User: The target is a BLUF domain-containing protein from Phenylobacterium zucineum, possibly just one domain of it: MAPARRTDERPAPALQRLIYASAATPETAADMAGVLDDILQAGRACNAALGVTGALLVCDGWFLQLLEGPKESVRQVYGAVSSDRRHTDLRLIENRPAAVRQFGDWSLCCGVFRPDDEAFAGEPAMRDGFRPETLTPASSLGLLSILRDLQHGAGAGGLDSARPAA

The starting design is an 86-residue minibinder: MEELIKKYKGKKVKIDGKEYIAIYAKKFSELFELAREILKEYPNVEIVLLGEIPPNDNKDPKKRRPVMLVRKVSSKKKKLKFLFNL

This is the structural model for those sequences.
Amino acid sequence: MAPARRTDERPAPALQRLIYASAATPETAADMAGVLDDILQAGRACNAALGVTGALLVCDGWFLQLLEGPKESVRQVYGAVSSDRRHTDLRLIENRPAAVRQFGDWSLCCGVFRPDDEAFAGEPAMRDGFRPETLTPASSLGLLSILRDLQHGAGAGGLDSARPAA
Amino acid sequence: MEELIKKYKGKKVKIDGKEYIAIYAKKFSELFELAREILKEYPNVEIVLLGEIPPNDNKDPKKRRPVMLVRKVSSKKKKLKFLFNL
């Protein structure tokens, strides 16, 4: 009956990081806005309850996602993802222990990029449209970190432009 | 750029030395509709991000808000590419 441990500290569990890419089905691509609203609402609640943090990048009909958290929790979320009919061609890019969270402030950091966005022009995966087969663990983390940094900057400026330092 | 700020109640933001206009919405579906309208009406802008304000700004999930980042482009390159949508 203690209200204590919904989101509070536990002994530092071993962290697992999982990165994967997948293709949206034609039906999902036709209604990406609605699908993302559903994913954000349900996915953030589930991730928070399980101590999972991460990011989701959507580009050119592909999803790139990162999950961080306790190994059991990450496995559970990935199991649900693997059976989700809204995407196909699931490609595991990384599944390893991690020392620290890279997206610890985010139950799910989500963003949509277009294939010709200049912010990502230097990435090999972005040169001829999004090319997920060229993704490595390092390049995937790089793309997702750019997404995180853009959203962080958008929040800092948009919420309090009179106070630039956080 | 000033017309975007006024019409869509946008705000200027600077991220890593680059300037953008941030435009906010209540849902991702609204962002997609705004993006289509803006690309049609303002051929000299590009949309860099459809995303969301991070939840840790004050740890209140209700303060999360979908956000679009737009910026101005060089005219010739973007005319050939930007007519194909999200």
């Amino acid at each position: 009956m203690a209200p204590a441990r919904r989101t509070d500290e536990r002994p530092a569990p071993a962290l697992q990081r999982l990165i994967y890419a997948s293709a949206a089905t034609p039906e999902t691509a036709a209604d990406m806005a609605g699908v993302l609203d559903d994913i954000l609402q349900a996915g953030r609640a589930c991730n928070a309850a399980l101590g999972v943090t991460g990011a989701l990048l959507v580009c050119d009909g592909w999803f790139l996602q990162l999950l961080e958290g306790p190994k059991e929790s990450v496995r559970q979320v990935y199991g649900a993802v693997s059976s989700d009919r809204r995407h196909t061609d699931l490609r595991l890019i990384e599944n390893r222990p991690a020392a620290v969270r890279q997206f610890g402030d985010w139950s799910l950091c989500c963003g949509v990029f277009r294939p010709d966005d200049e912010a990502f022009a230097g990435e090999p995966a972005m040169r001829d449209g999004f090319r997920p087969e060229t993704l490595t663990p390092a390049s995937s983390l790089g793309l997702l970190s750019i997404l995180r940094d853009l959203q962080h900057g958008a929040g800092a400026g948009g919420l309090d432009s009179a106070r630039p330092a956080a | 750029m000033e017309e975007l700020i006024k019409k869509y109640k946008g705000k200027k933001v600077k991220i890593d030395g680059k300037e953008y206009i941030a435009i906010y919405a209540k849902k991702f579906s609204e962002l997609f509709e705004l993006a289509r309208e803006i690309l049609k009406e303002y051929p000299n802008v590009e949309i860099v991000l459809l995303g969301e304000i991070p939840p840790n700004d004050n740890k209140d999930p209700k303060k999360r808000r979908p956000v679009m980042l737009v910026r101005k482009v060089s005219s010739k390159k973007k005319k050939l590419k930007f007519l194909f949508n999200l």

What is the site like?

Model: It centres on a target strand, S107 to V112, with helices nearby carrying L36, D37, L40, R44 and L150. Adjoining loops supply W106, F113 and the acidic D117 and E118. All structures and binding outcomes here are computer predictions, not measurements. Each round is compared with the baseline, the best design so far.

User: Round 1 is V13E+F32K+R64E+F82W. Binder V13 touches target G157, helical F32 covers target M32, A33, L36 and V112, and loop residues R64 and F82 meet target R44 and R114 respectively. What happens?

Model: Predicted binding is essentially unchanged, so the start remains the baseline. E64 turns a like-charge pairing into a salt bridge with target R44, and W82 spreads over target V112 to P115. However, K32 keeps only target A33 and E13 makes only glancing contact, so gains and losses may cancel.

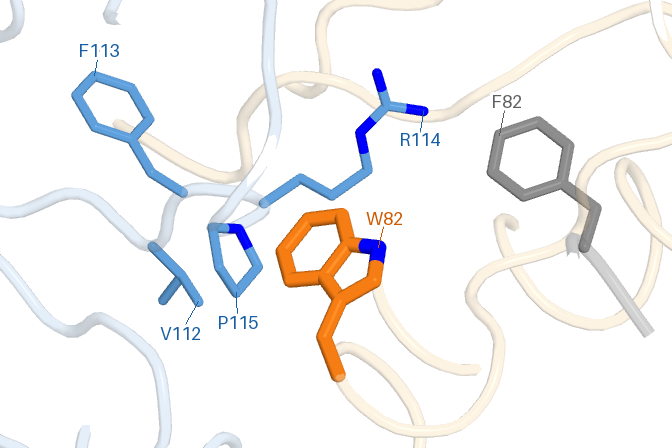
F82W by target V112 to P115, with the old side chain gray, the new one orange and the target blue. In every panel, a dashed line is a polar contact in that particular model; the text follows the consensus of the predictions, so the two can differ.

User: Round 2 is L50N+F82M. L50, in the binder's third strand, lies against target V112 and shares a backbone hydrogen bond with it. F82 touches target R114.

Model: The pair leaves predicted binding about unchanged and is dropped. N50 sits against target Q151, while M82 finds no lasting partner. Neither original side chain seems essential.

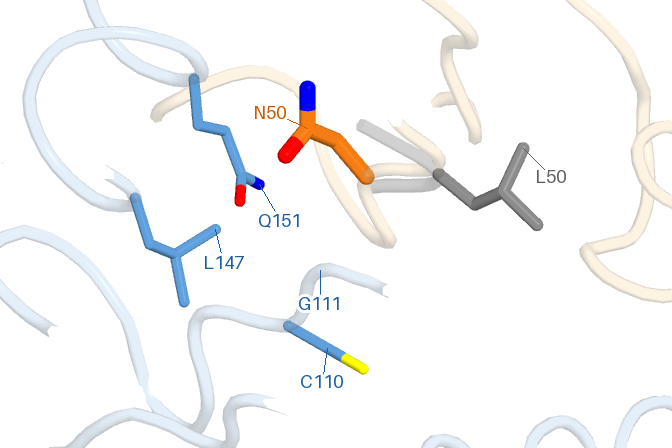
L50N near target C110, G111, L147 and Q151.

User: What about round 3, K11E+F28Y+V48S+L49H? Helical F28 rests on target L36 and L40. In the strands, K11 has no stable contact, V48 skims target V112, F113, D117 and L150, and L49 meets target F113 and L150.

Model: Predicted binding is roughly unchanged, and none is kept. The binder shifts: Y28 hydrogen-bonds to the target C110 backbone, S48 bonds to target D117, H49 retains the leucine's partners, and E11 stays free. Packing lost elsewhere may offset the new bonds.

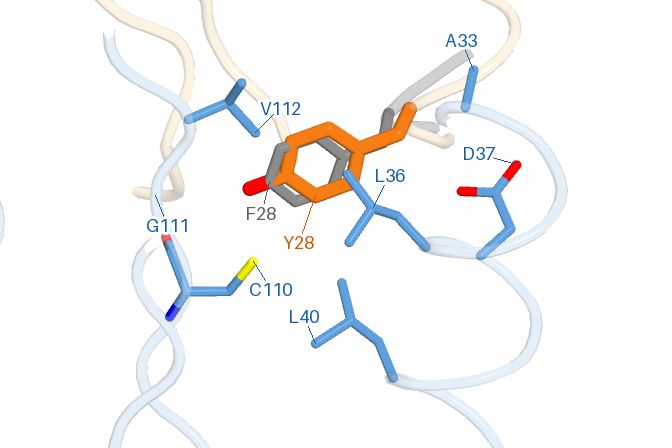
F28Y among target L36, L40, C110 and V112.

User: Round 4 is Y24R+L50D. Strand residue Y24 grazes target A154, and L50 pairs with target V112.

Model: Predicted binding is reduced, with no reliable placement of the binder, so both are discarded. Since asparagine is tolerated at 50, burying aspartate's charge may be the problem, but Y24R could also be responsible.

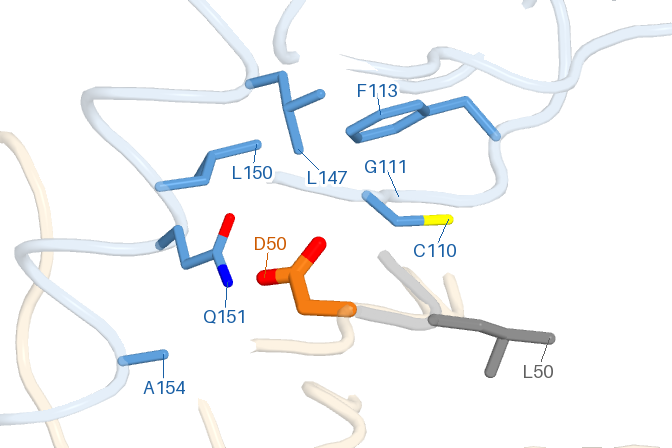
L50D near target C110, F113, L150 and Q151.

User: Round 5 tries F28Y+P55A. F28 sits on target L36 and L40, and loop residue P55 on target W106.

Model: The baseline holds, as predicted binding is practically unchanged. Y28 again bonds to the target C110 backbone, while A55 loses the tryptophan. The hydroxyl seems to fit, without an evident net benefit.

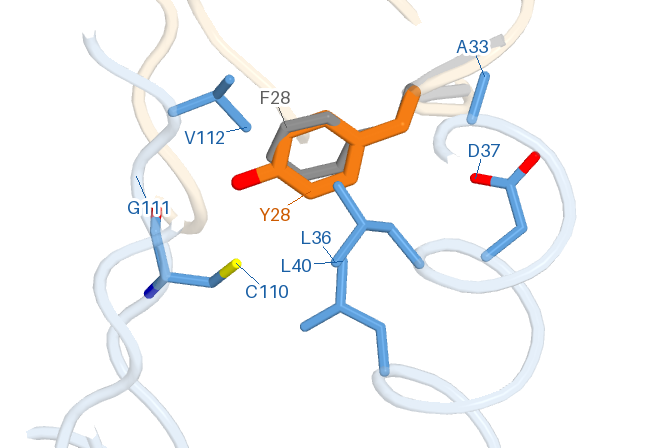
F28Y beside target L36, L40 and C110.

User: And round 6, I15V+L69I? Both are strand residues touching target L150; I15 also reaches target G153, and L69 target A154.

Model: With predicted binding about unchanged, neither is adopted. Both keep their partners, suggesting that this helix face accepts hydrophobic side chains of somewhat different shapes.

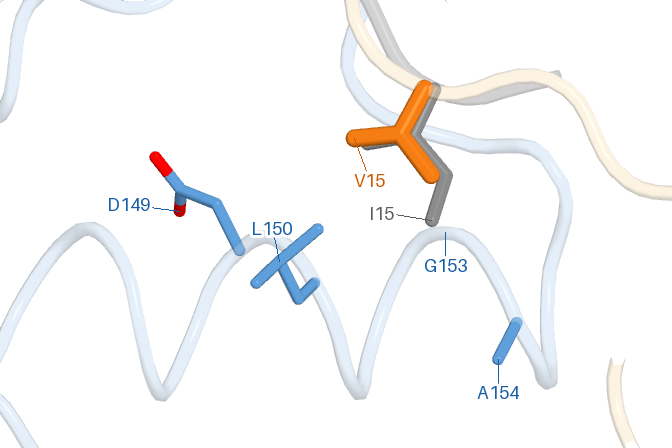
I15V facing target L150 and G153.

User: Round 7 is N56K+F82L, in loops where N56 touches target D105 and F82 target R114.

Model: Predicted binding is effectively unchanged, and the baseline stays. Neither new residue holds a contact, so both original ones look dispensable. A lysine placed near an aspartate does not guarantee a salt bridge.

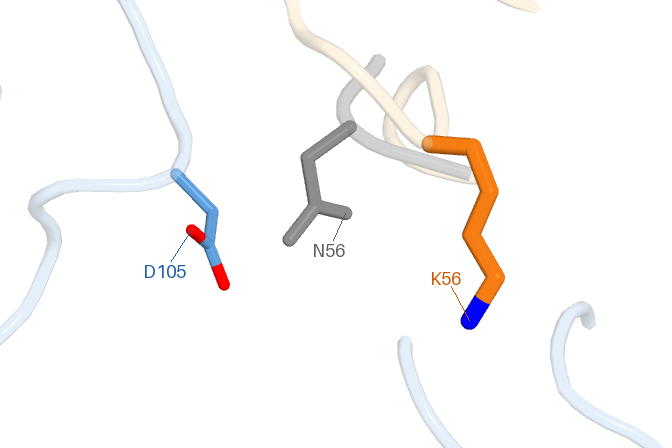
N56K near target D105.

User: Round 8 combines Y20F+L39K+P54L+L86V. Y20 brushes target L150, and loop residue P54 lies on target W106 and H152. L39 and L86 have no consistent target contact.

Model: The set is dropped because predicted binding is reduced, and no dependable pose emerges. Losing proline could loosen the loop, or K39 could disturb the binder's second helix, but no swap is isolated.

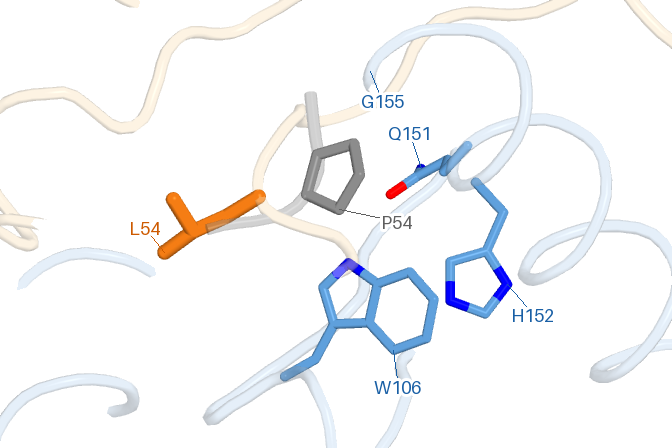
P54L by target W106, Q151 and H152.

User: Round 9 is I53L alone. I53 ends the third strand, against target G155.

Model: This leaves predicted binding nearly unchanged and is not retained. L53 adds target A154, but either isomer apparently serves in this pose.

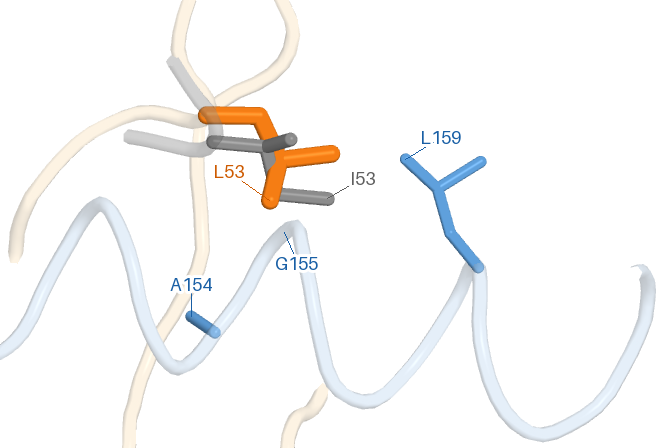
I53L beside target A154 and G155.

User: How does L50I+L86W fare in round 10? L50 pairs with target V112, and terminal L86 has no regular partner.

Model: Predicted binding is about unchanged, so the start still stands. I50 keeps the backbone bond to target V112 but loses the packing, which therefore seems minor. W86 finds nothing to hold.

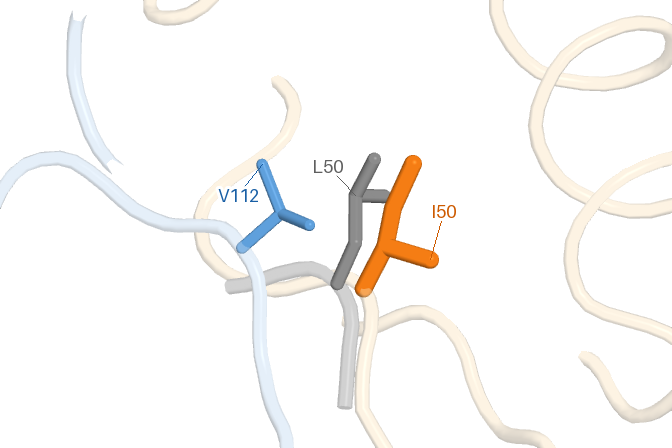
L50I next to target V112.

User: Round 11 is E52N+R64P. Strand residue E52 forms a salt bridge with target R44, and its backbone bonds to target Q151. R64 lies against that same positive R44.

Model: Predicted binding is improved, making this the new baseline. N52 hydrogen-bonds to the backbone of target L108 and C110, and both N52 and P64 touch target L40. A shorter polar side chain may suit the strand edge, and proline removes a charge repulsion, but their shares cannot be separated.

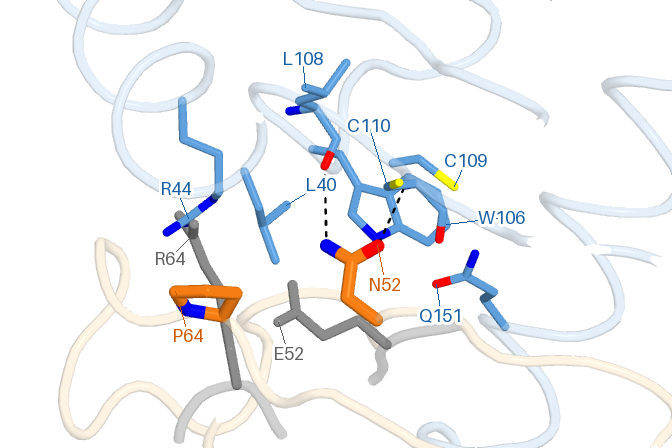
E52N+R64P near target L40, R44, L108 and C110.

User: Round 12 is N52D. N52 currently touches target L40 and bonds to target W106, L108, C110 and Q151.

Model: This single swap improves predicted binding and joins the baseline. D52 restores the salt bridge with target R44 while still bonding to the target C110 backbone. It probably combines glutamate's charge with asparagine's short reach. Binder K27 also gains a salt bridge with target D37.

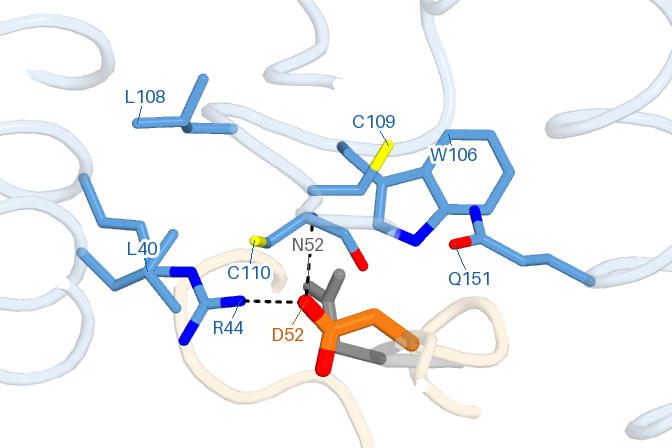
N52D by target R44, C109 and C110.

User: Round 13 is S29H+K62F. Helical S29 touches target A33 and bonds to target D37 through both backbone and side chain. Loop residue K62 has no settled contact.

Model: Predicted binding is sharply reduced, and both are discarded. H29 keeps those bonds and F62 reaches target A48, but the K27 salt bridge and D52's bond to target C110 disappear. Extra bulk at either position may unseat the neighbouring contacts.

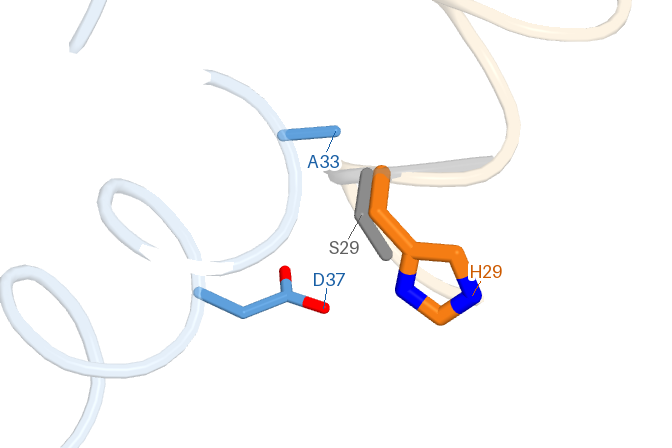
S29H against target A33 and D37.

User: Round 14 brings F32Y+K79L. F32 covers target M32, A33 and L36, and loop residue K79 lies near the likewise positive target R114.

Model: Neither is carried forward, since predicted binding is largely unchanged. Y32 covers the same patch, which apparently has room for a hydroxyl. L79 removes the repulsion but makes no contact of its own.

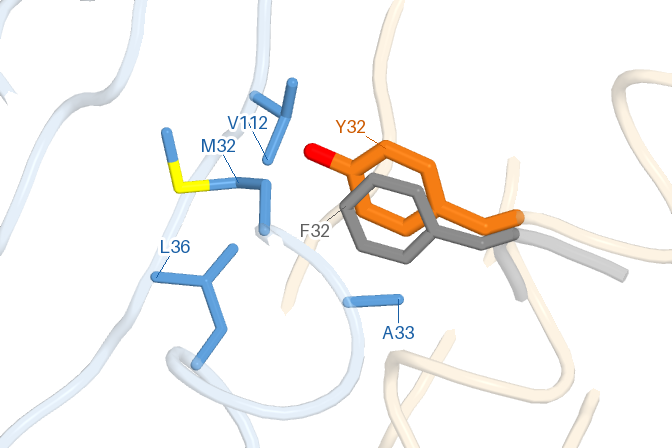
F32Y over target M32, A33 and L36.

User: Round 15 is S29T+V48I+D52N+K77D. S29 bonds to target D37, V48 now touches target D117, and D52 engages target R44, C109, C110 and Q151. Loop residue K77 has no fixed partner.

Model: Predicted binding is improved, and all four enter the baseline. The pose shifts, with I48 on target F113 and L150, and N52 on target W106 and Q151. T29 preserves the bonds to target D37, while D77 stays free. New hydrophobic packing may outweigh the lost salt bridges; it does not follow that asparagine alone beats aspartate.

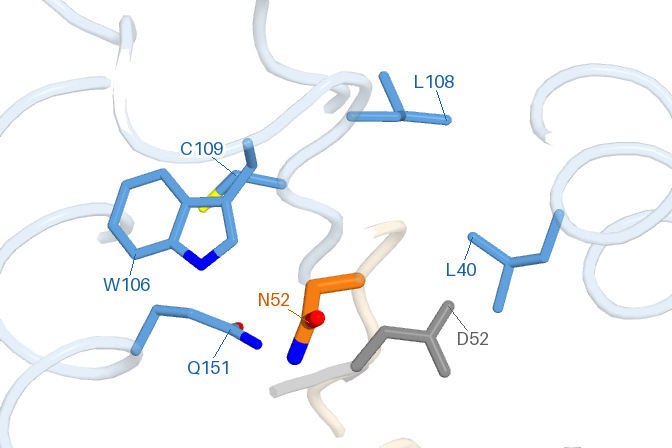
D52N near target W106, L108 and Q151.

User: Round 16 is E46P. In the third strand, E46 lies against the similarly charged target D117 and E118, and bonds to the backbone of target E118 and A119.

Model: The swap reduces predicted binding and is dropped. P46 holds no target contact. Those hydrogen bonds may be worth more than the repulsion costs, though proline could also distort the strand.

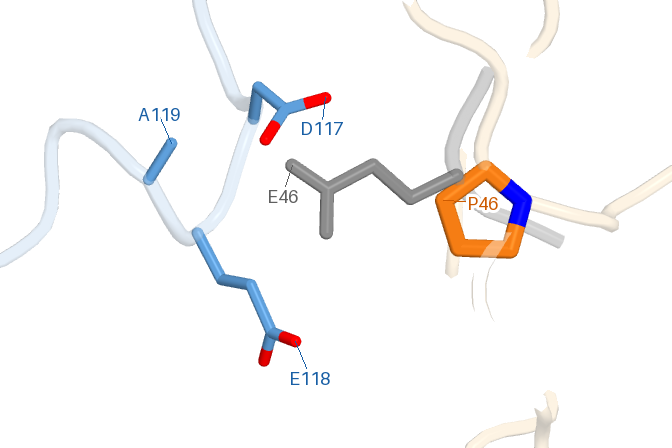
E46P beside target D117, E118 and A119.

User: What about I48V in round 17? I48 rests on target F113 and L150.

Model: Predicted binding is greatly reduced, so isoleucine stays. V48 only skims target V112, F113 and D117, the binder moves, and E46 loses its bond to target E118. Isoleucine's extra carbon probably anchors this pose, although earlier poses manage with valine or serine.

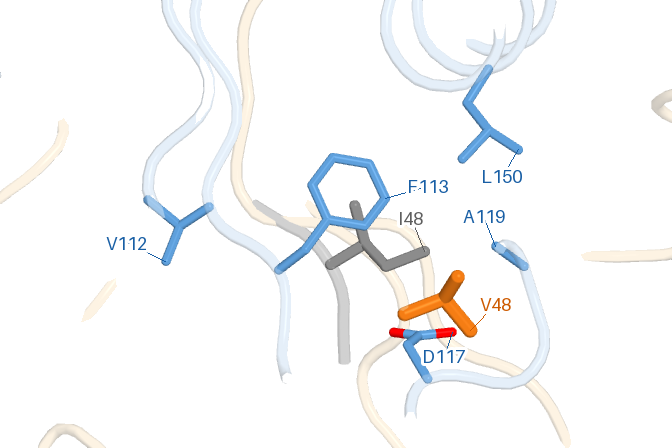
I48V near target F113, D117 and L150.

User: Round 18 is E46N. E46 sits by target D117 and E118, bonding to that loop's backbone.

Model: Predicted binding is reduced, and the baseline is kept. N46 bonds to target D117 but loses the hold on the loop's backbone. As proline loses it too, glutamate's reach to those backbone groups seems to matter more than avoiding like charges.

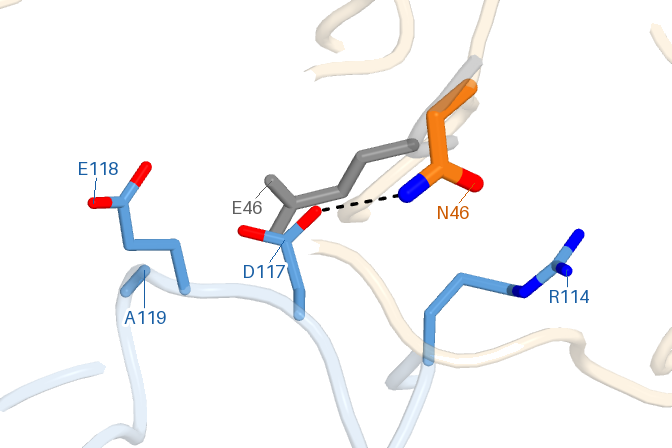
E46N near target D117, E118 and A119.

User: Which design is best overall, and what does this target want?

Model: The round 15 design, carrying S29T+V48I+E52N+R64P+K77D, has greatly improved predicted binding over the start and a confidently modelled interface: MEELIKKYKGKKVKIDGKEYIAIYAKKFTELFELAREILKEYPNVEIILLGNIPPNDNKDPKKPRPVMLVRKVSSKDKKLKFLFNL

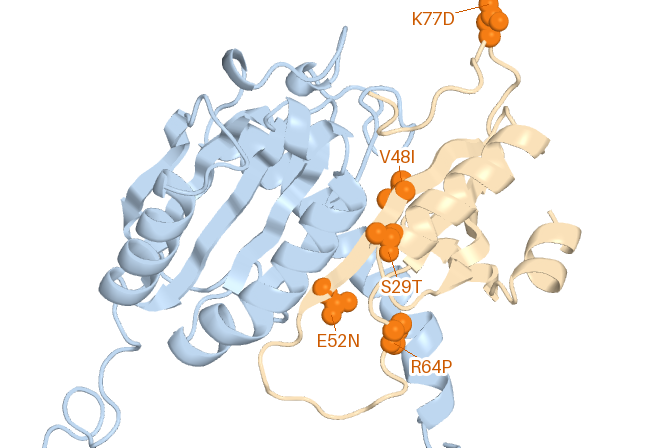
The final complex, with the target pale blue, the binder pale orange and side chains that differ from the start as orange spheres.

The predictions favor a binder strand laid along the target's, with binder L49, G51 and I53 pairing through their backbones with target V112, C110 and S107/L108. The best-supported side chains in this pose are binder I48, a hydrophobe large enough to reach target F113 and L150, and binder E46, which bonds to the backbone of target E118 and A119.

The modelled interface also uses an aromatic at binder 28 over target L36 and L40, a small hydroxyl-bearing residue at 29 for target D37, and hydrophobes at 15 and 69 against target L150. Binder 52 does best with a short polar residue, its preferred charge perhaps depending on the pose. Position 82 appears permissive.

The predictions argue against shrinking I48 or replacing E46 with proline or asparagine. Bulk at 29 or 62, aspartate at 50 and losing P54 are also suspect, though each is seen only alongside other swaps.